The binder covers a largely nonpolar surface of an endonuclease domain-containing protein from Pseudomonadota, where helices flank a loop and the short strand that follows it. The binder is a nanobody (VHH) of 112 residues, numbered sequentially along the chain rather than by an antibody scheme. All structures here are models, and every binding outcome is predicted from them rather than measured.

Target sequence: MRLQQSLMSDGERNLFAAYFKAFRERMGPRLPALIPQVYLHYDPTVVKLLRGRLPLPRQRMDFLMLLPQRQRVVIEVDGKQHFSKDGQPSLDIYADMVSADRELRLAGYEIFRFGANETTRRDHVARLTAFFEQLFRANGIDPG

Starting nanobody: EVQLVESGGGLVQAGGSLRLSCVASGIDFGTFFSAWYRQPPGNERDWVATIIFNFTDYADSVKGRFTVSRDNAKNTLYLQMNSLEPEDTATYYCWDFLLRIWGQGTLVTVSS

In the starting model, the binder's CDR1 lies against the target's Thr45, Val46 and Leu49 and the stretch from Ala33 to Ile35. CDR2 reaches the target's Phe16, Phe20, Arg24 and Tyr39, while CDR3 and nearby framework residues surround the target's Pro29 loop. Each mutant is built on and compared with the reference, the best design up to that point, which is initially the starting nanobody.

The mutant Phe53His+Asp57Thr+Leu98Tyr is predicted to destabilize the complex severely. In the reference, Phe53 of CDR2 rests on the target's Ile35, Pro36, Tyr39 and Val46, Asp57 forms a salt bridge with the target's Arg24, and Leu98 of CDR3 lies on the target's Ala33 and Ile35. The edits add polarity to nonpolar contacts and remove a charge, but the mutant cannot be placed reliably, so the cause remains open.

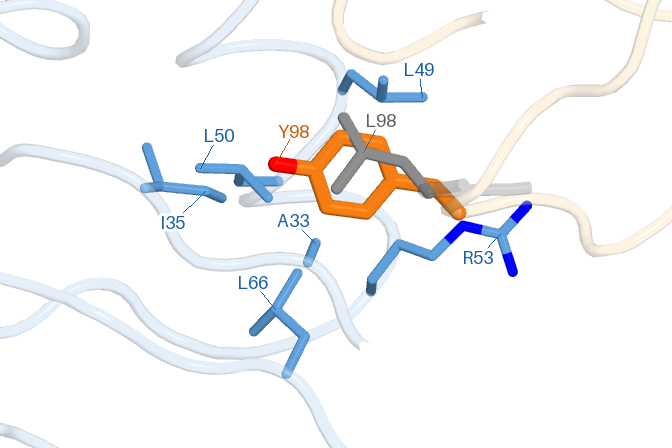
Leu98Tyr near the target's Ala33, Ile35 and Leu49, with the old side chain gray, the new one orange and target residues blue. The close-ups each come from a single predicted structure, whose polar contacts are dashed; only those that persist from model to model count as bonds in the text.

Asp57Pro+Arg100Tyr also ranks far lower, again without a trustworthy pose. Proline cannot keep the salt bridge, and tyrosine lacks the guanidinium group with which Arg100 of CDR3 hydrogen-bonds to the backbone of the target's Pro29, Arg30 and Leu31. Either loss could contribute.

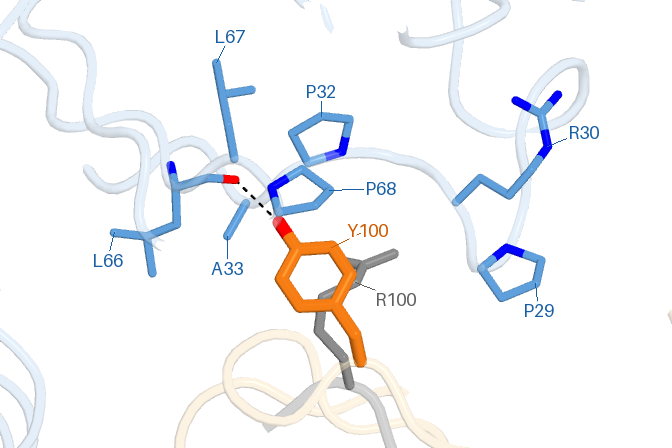
Arg100Tyr beside the target's Pro29, Arg30, Pro32 and Ala33.

Phe53Val+Asn54Gly is predicted to be neutral, and the reference stays. Of the target residues that the phenylalanine touched, valine keeps only Tyr39, which the binder's Phe32 now reaches as well. Glycine gives up the asparagine's marginal contact with the target's Gln4 and Tyr39. The large ring at position 53 thus appears dispensable.

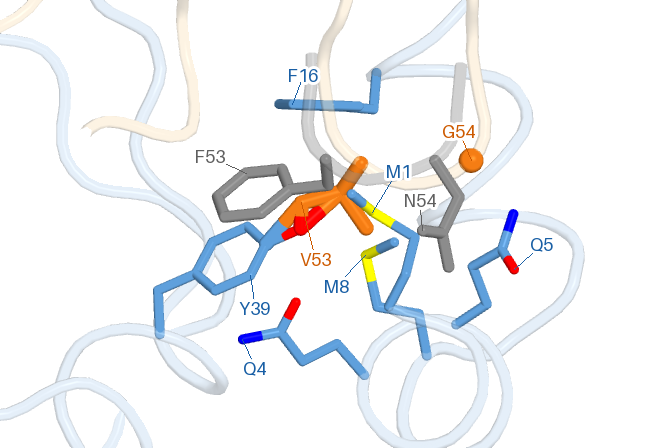
Phe53Val+Asn54Gly near the target's Gln4, Phe16 and Tyr39, with the old binder superposed on the new pose.

With Asn54Asp+Phe97Tyr, predicted affinity rises, and this mutant becomes the reference. Asp54 in CDR2 settles against the target's Met1 and Gln5, where a carboxylate may suit the polar surroundings of the chain's beginning. Tyr97 in CDR3 keeps the phenylalanine's contact with the target's Leu31 but loses Pro29. Neither edit is tested alone, so the gain belongs to the pair.

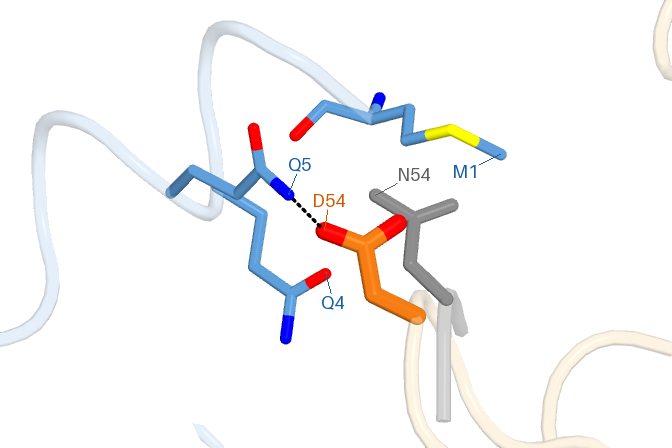
Asn54Asp beside the target's Met1, Gln4 and Gln5, with the old binder overlaid on the new pose.

Gly26Trp+Phe55Ser+Leu98Ser is predicted to be highly damaging. Position 26 in CDR1 makes no lasting contact with either side chain. Phe55 of CDR2 had covered the target's Phe16, Ala17 and Phe20, and Leu98 the target's Ala33, Ile35 and Val46, whereas the serines only graze the surface. The binder shifts, and its Arg100 loses hydrogen bonds. Small polar residues probably cover these hydrophobic patches poorly.

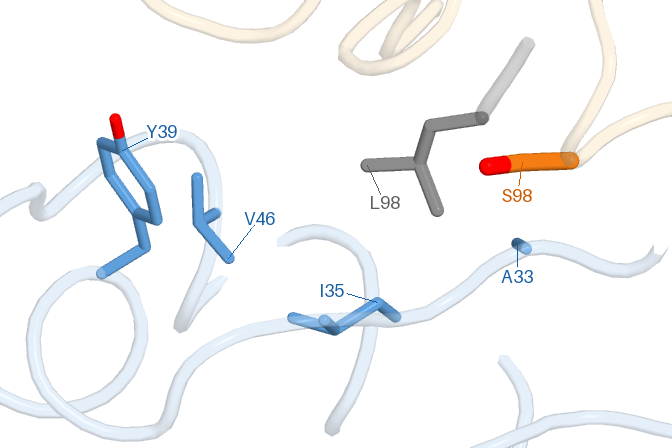
Leu98Ser facing the target's Ala33, Ile35, Tyr39 and Val46.

Predicted affinity falls for Phe32Leu+Arg100Tyr. In CDR1, Leu32 preserves the contact with the target's Tyr39 and adds Met1. Tyr100, however, merely skims the target loop, without the arginine's hydrogen bonds to the backbone of Pro29 and Leu31. That loss is the likelier cause, although several other binder residues also give up contacts.

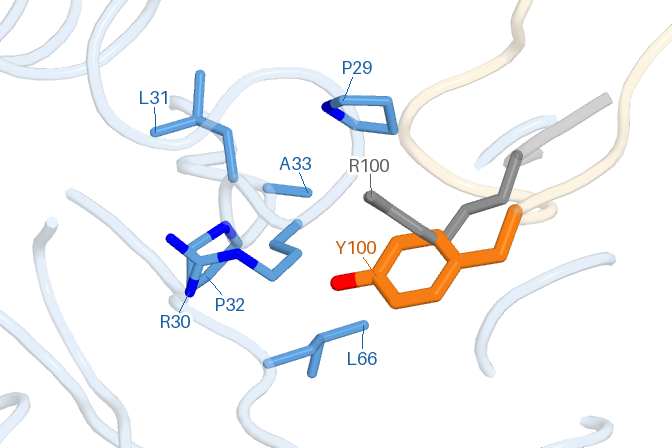
Arg100Tyr along the target's loop from Pro29 to Ala33.

Phe29Tyr alone is predicted to be tolerated, with no appreciable change, and is not kept. This CDR1 ring moves from a faint contact with the target's Asp43 to rest on Thr45, while the binder's Asp54 exchanges the target's Met1 and Gln5 for Gln4. The added hydroxyl forms no evident hydrogen bond to the target.

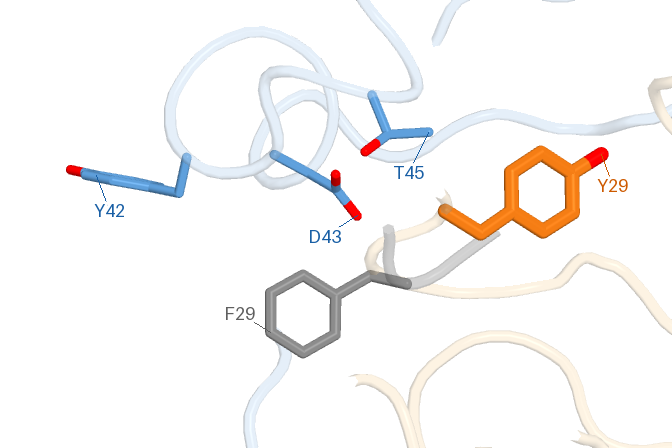
Phe29Tyr near the target's Tyr42, Asp43 and Thr45.

Phe29Tyr+Phe32Ile+Phe33Gln is predicted to stabilize the complex and becomes the reference. Within CDR1, Tyr29 now lies on the target's Thr45 and Leu49, and Ile32 meets Val46 where the phenylalanine met Tyr39. Gln33 trades nonpolar contact with the target's Ala33, Ile35 and Tyr39 for a hydrogen bond to the backbone of Leu34, an amide being well suited to an exposed strand edge. The binder's Thr50 also gains contact with the target's Arg24. Since Phe29Tyr alone was neutral, the other edits probably matter, but their shares cannot be separated.

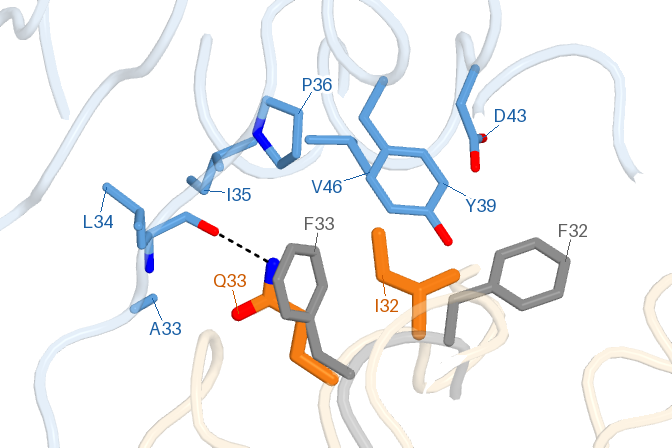
Phe33Gln and Phe32Ile beside the target's Leu34, Ile35, Tyr39 and Val46.

Ile27Val+Asp28Asn+Tyr97Pro is predicted to be strongly deleterious. The CDR1 edits look mild: Val27 still touches the target's Leu49, and Asn28 gains a backbone hydrogen bond to the target's Thr45. Pro97, however, abandons the ring's contact with the target's Leu31, and the binder's Arg100 loses its hydrogen bonds to the target's Arg30 and Leu31. Proline restricts the backbone and may distort CDR3.

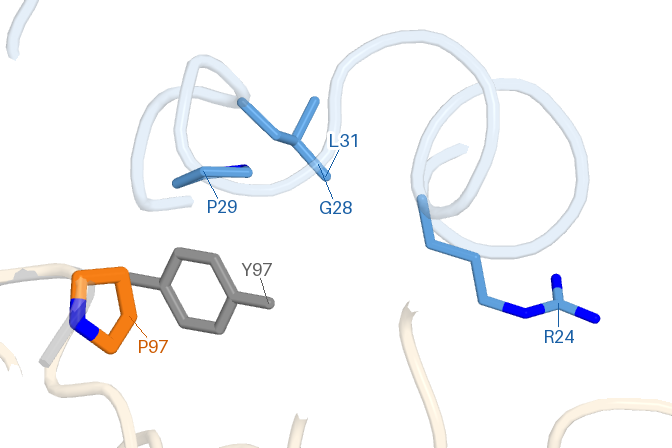
Tyr97Pro near the target's Gly28, Pro29 and Leu31.

Phe53Pro+Leu98Ile ranks about level with the reference, which is retained. Pro53 keeps the target's Phe16 but releases Pro36 and Tyr39. As the binder shifts, Ile98 moves onto the target's Tyr39 and Val46, leaving Ala33, Ile35, Leu49 and a backbone hydrogen bond with Arg53. One set of nonpolar contacts seems to substitute for another.

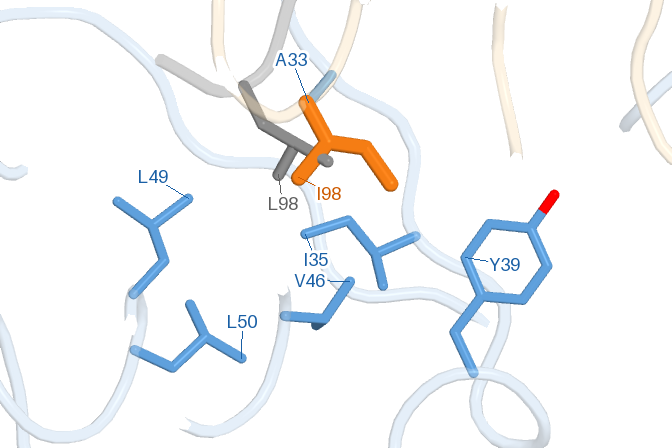
Leu98Ile among the target's Ala33, Ile35, Tyr39, Val46 and Leu49.

For Thr50Asn+Arg100Leu, predicted affinity falls steeply. Asn50 in CDR2 hardly reaches the target's Arg24, on which the threonine rested. Leu100 has no side-chain donor to replace the arginine's hydrogen bonds to the target's Pro29, Arg30 and Leu31, and it makes no persistent contact. Every mutant lacking Arg100 has ranked lower, which suggests that these bonds matter, though each carries a second edit.

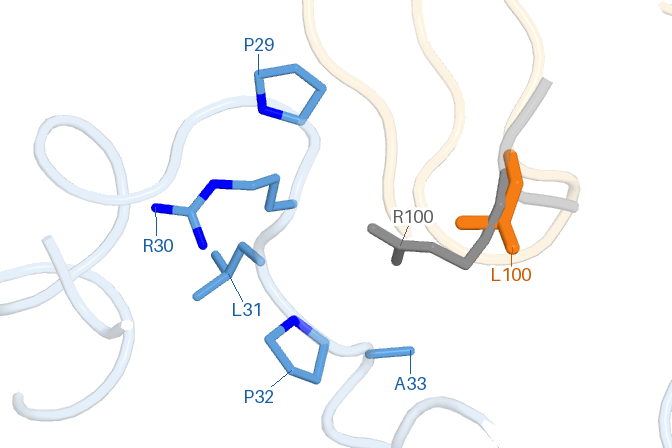
Arg100Leu opposite the target's Pro29, Arg30 and Leu31.

Phe53Ala is predicted to be beneficial and is carried forward as the reference. Alanine still touches the target's Phe16 and Tyr39, giving up only Pro36, and the binder's Gly30 gains a backbone hydrogen bond to the target's Thr45. A methyl group may let the loops seat more closely than the ring did. This fits the neutral mutants containing valine or proline here, which also showed no need for bulk.

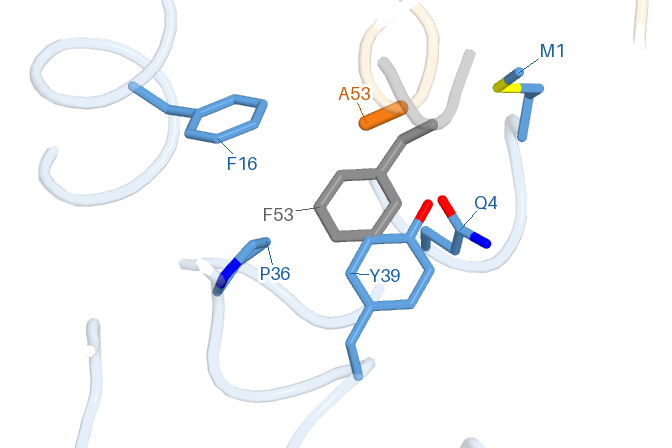
Phe53Ala beside the target's Phe16, Pro36 and Tyr39.

Leu98Tyr, now on its own, ranks far lower. The tyrosine keeps the target's Ala33 and Ile35, exchanges Leu49 for Tyr39 and even hydrogen-bonds to the backbone of Leu34. Meanwhile the binder's Tyr29 leaves the target's Leu49, and the bond between the binder's Gly30 and the target's Thr45 disappears. The ring may be too large for this site, gaining local contacts while displacing CDR1.

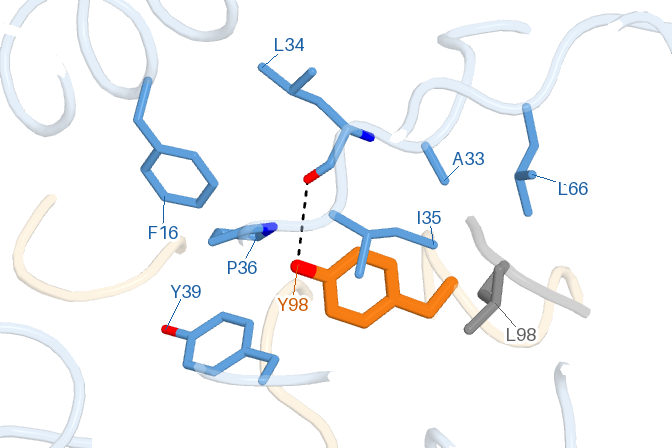
Leu98Tyr near the target's Ala33, Leu34, Ile35 and Tyr39.

Asp28Ile is predicted to destabilize the complex. Isoleucine lies against the target's Thr45, which the aspartate only brushed, but the neighboring hydrogen bond from the binder's Gly30 is lost. A branched hydrophobic side chain may disturb CDR1 here, and the added contact does not appear to compensate.

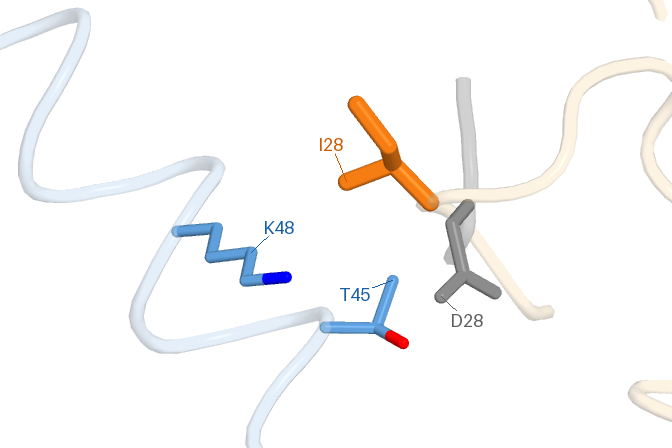
Asp28Ile next to the target's Thr45 and Lys48.

The mutant Ile51Pro ranks lower. Neither residue has a stable contact with the target, so the effect is presumably indirect: proline removes a backbone donor at the base of CDR2 and may alter its shape. The binder's Gln33 and Tyr97 reach the target's Phe20, but Tyr29 and Gly30 lose their hold on the target's Leu49 and Thr45.

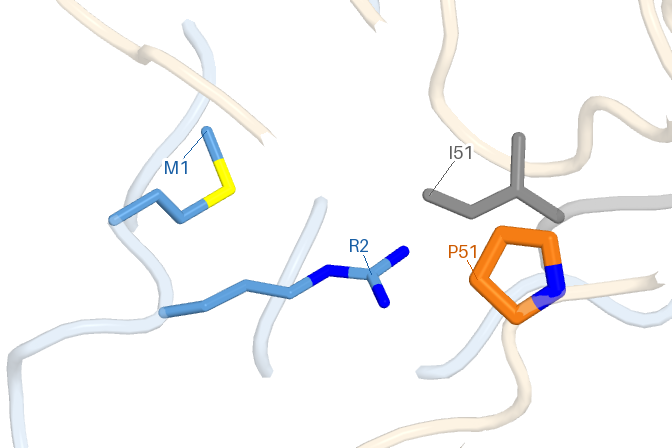
Ile51Pro, shown with the target's Met1 and Arg2.

Ala53Met+Trp95Tyr is predicted to be damaging. Methionine adds the target's Met8 and Pro36 to the alanine's contacts, and Tyr95 in CDR3 keeps both the tryptophan's contact with the target's Pro29 and its hydrogen bond to that backbone. Yet the binder's Arg100 loses its bonds to the target's Pro29 and Leu31, and the binder's Asp28 replaces Gly30 as the partner of the target's Thr45. Renewed bulk at position 53 or the smaller ring at 95 could be responsible.

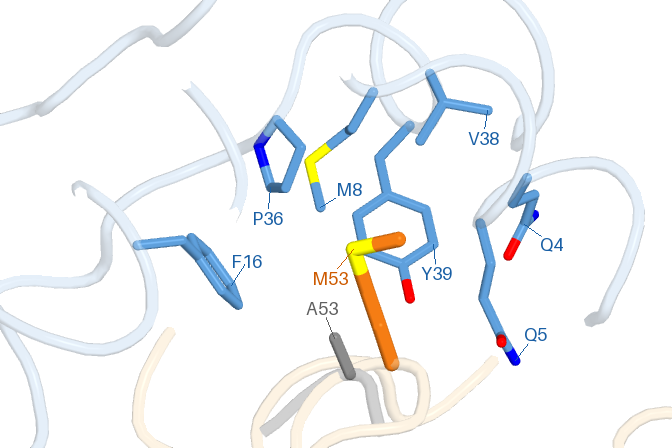
Ala53Met among the target's Met8, Phe16, Pro36 and Tyr39.

Ile32Asn+Tyr97Asn is predicted to be severely deleterious. In the reference, Ile32 covers the target's Tyr39 and Val46, and Tyr97 covers Leu31. Small polar amides are plausibly poor replacements at both sites, but no dependable pose is obtained to show what changes.

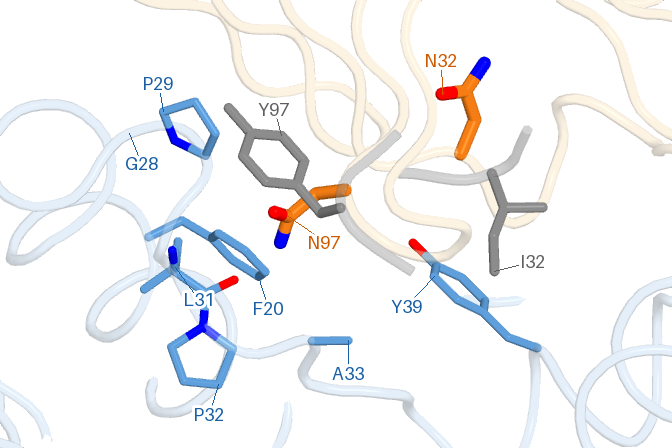
Tyr97Asn and Ile32Asn with the target's Pro29, Leu31 and Tyr39.

The best design overall is the reference established by Phe53Ala, carrying Phe29Tyr+Phe32Ile+Phe33Gln+Phe53Ala+Asn54Asp+Phe97Tyr. It ranks far higher than the starting nanobody, and its interface is predicted with moderate confidence.

Final sequence: EVQLVESGGGLVQAGGSLRLSCVASGIDYGTIQSAWYRQPPGNERDWVATIIADFTDYADSVKGRFTVSRDNAKNTLYLQMNSLEPEDTATYYCWDYLLRIWGQGTLVTVSS

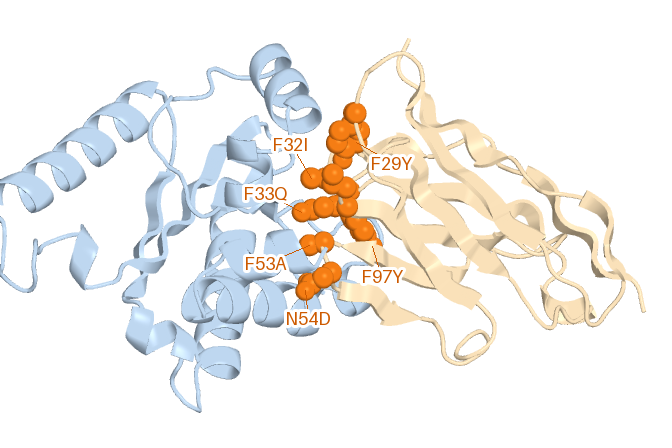
The final complex, with the target pale blue, the binder pale orange and the side chains that differ from the start as orange spheres.

The predictions favor a binder that combines fitted nonpolar side chains with hydrogen bonds to the target's backbone. The target's Pro29 loop is best served by Arg100 as a donor, with aromatic residues at binder positions 95 and 97. The target's Ala33, Ile35 and Leu49 favor a medium aliphatic residue such as Leu98, while Phe16 and Tyr39 need only a small one at position 53. In CDR1, the favored combination places Ile32 on the target's Tyr39 and Val46, Gln33 at the backbone of Leu34, Tyr29 on Leu49, and the Gly30 backbone at Thr45. In CDR2, it keeps Ile52 on the target's Phe16 and Phe20, Asp54 near Met1 and Gln5, and Asp57 paired with Arg24, although many of these preferences rest on combined edits or on residues never varied.

The predictions most directly disfavor tyrosine at binder position 98, isoleucine at 28 and proline at 51. With less certainty, they argue against replacing Arg100 or Asp57, placing proline at 97, and putting small polar residues at 32, 55, 97 or 98. On this surface, added contacts tend not to raise predicted affinity when they come at the expense of existing hydrogen bonds to the target's Pro29 loop or Thr45.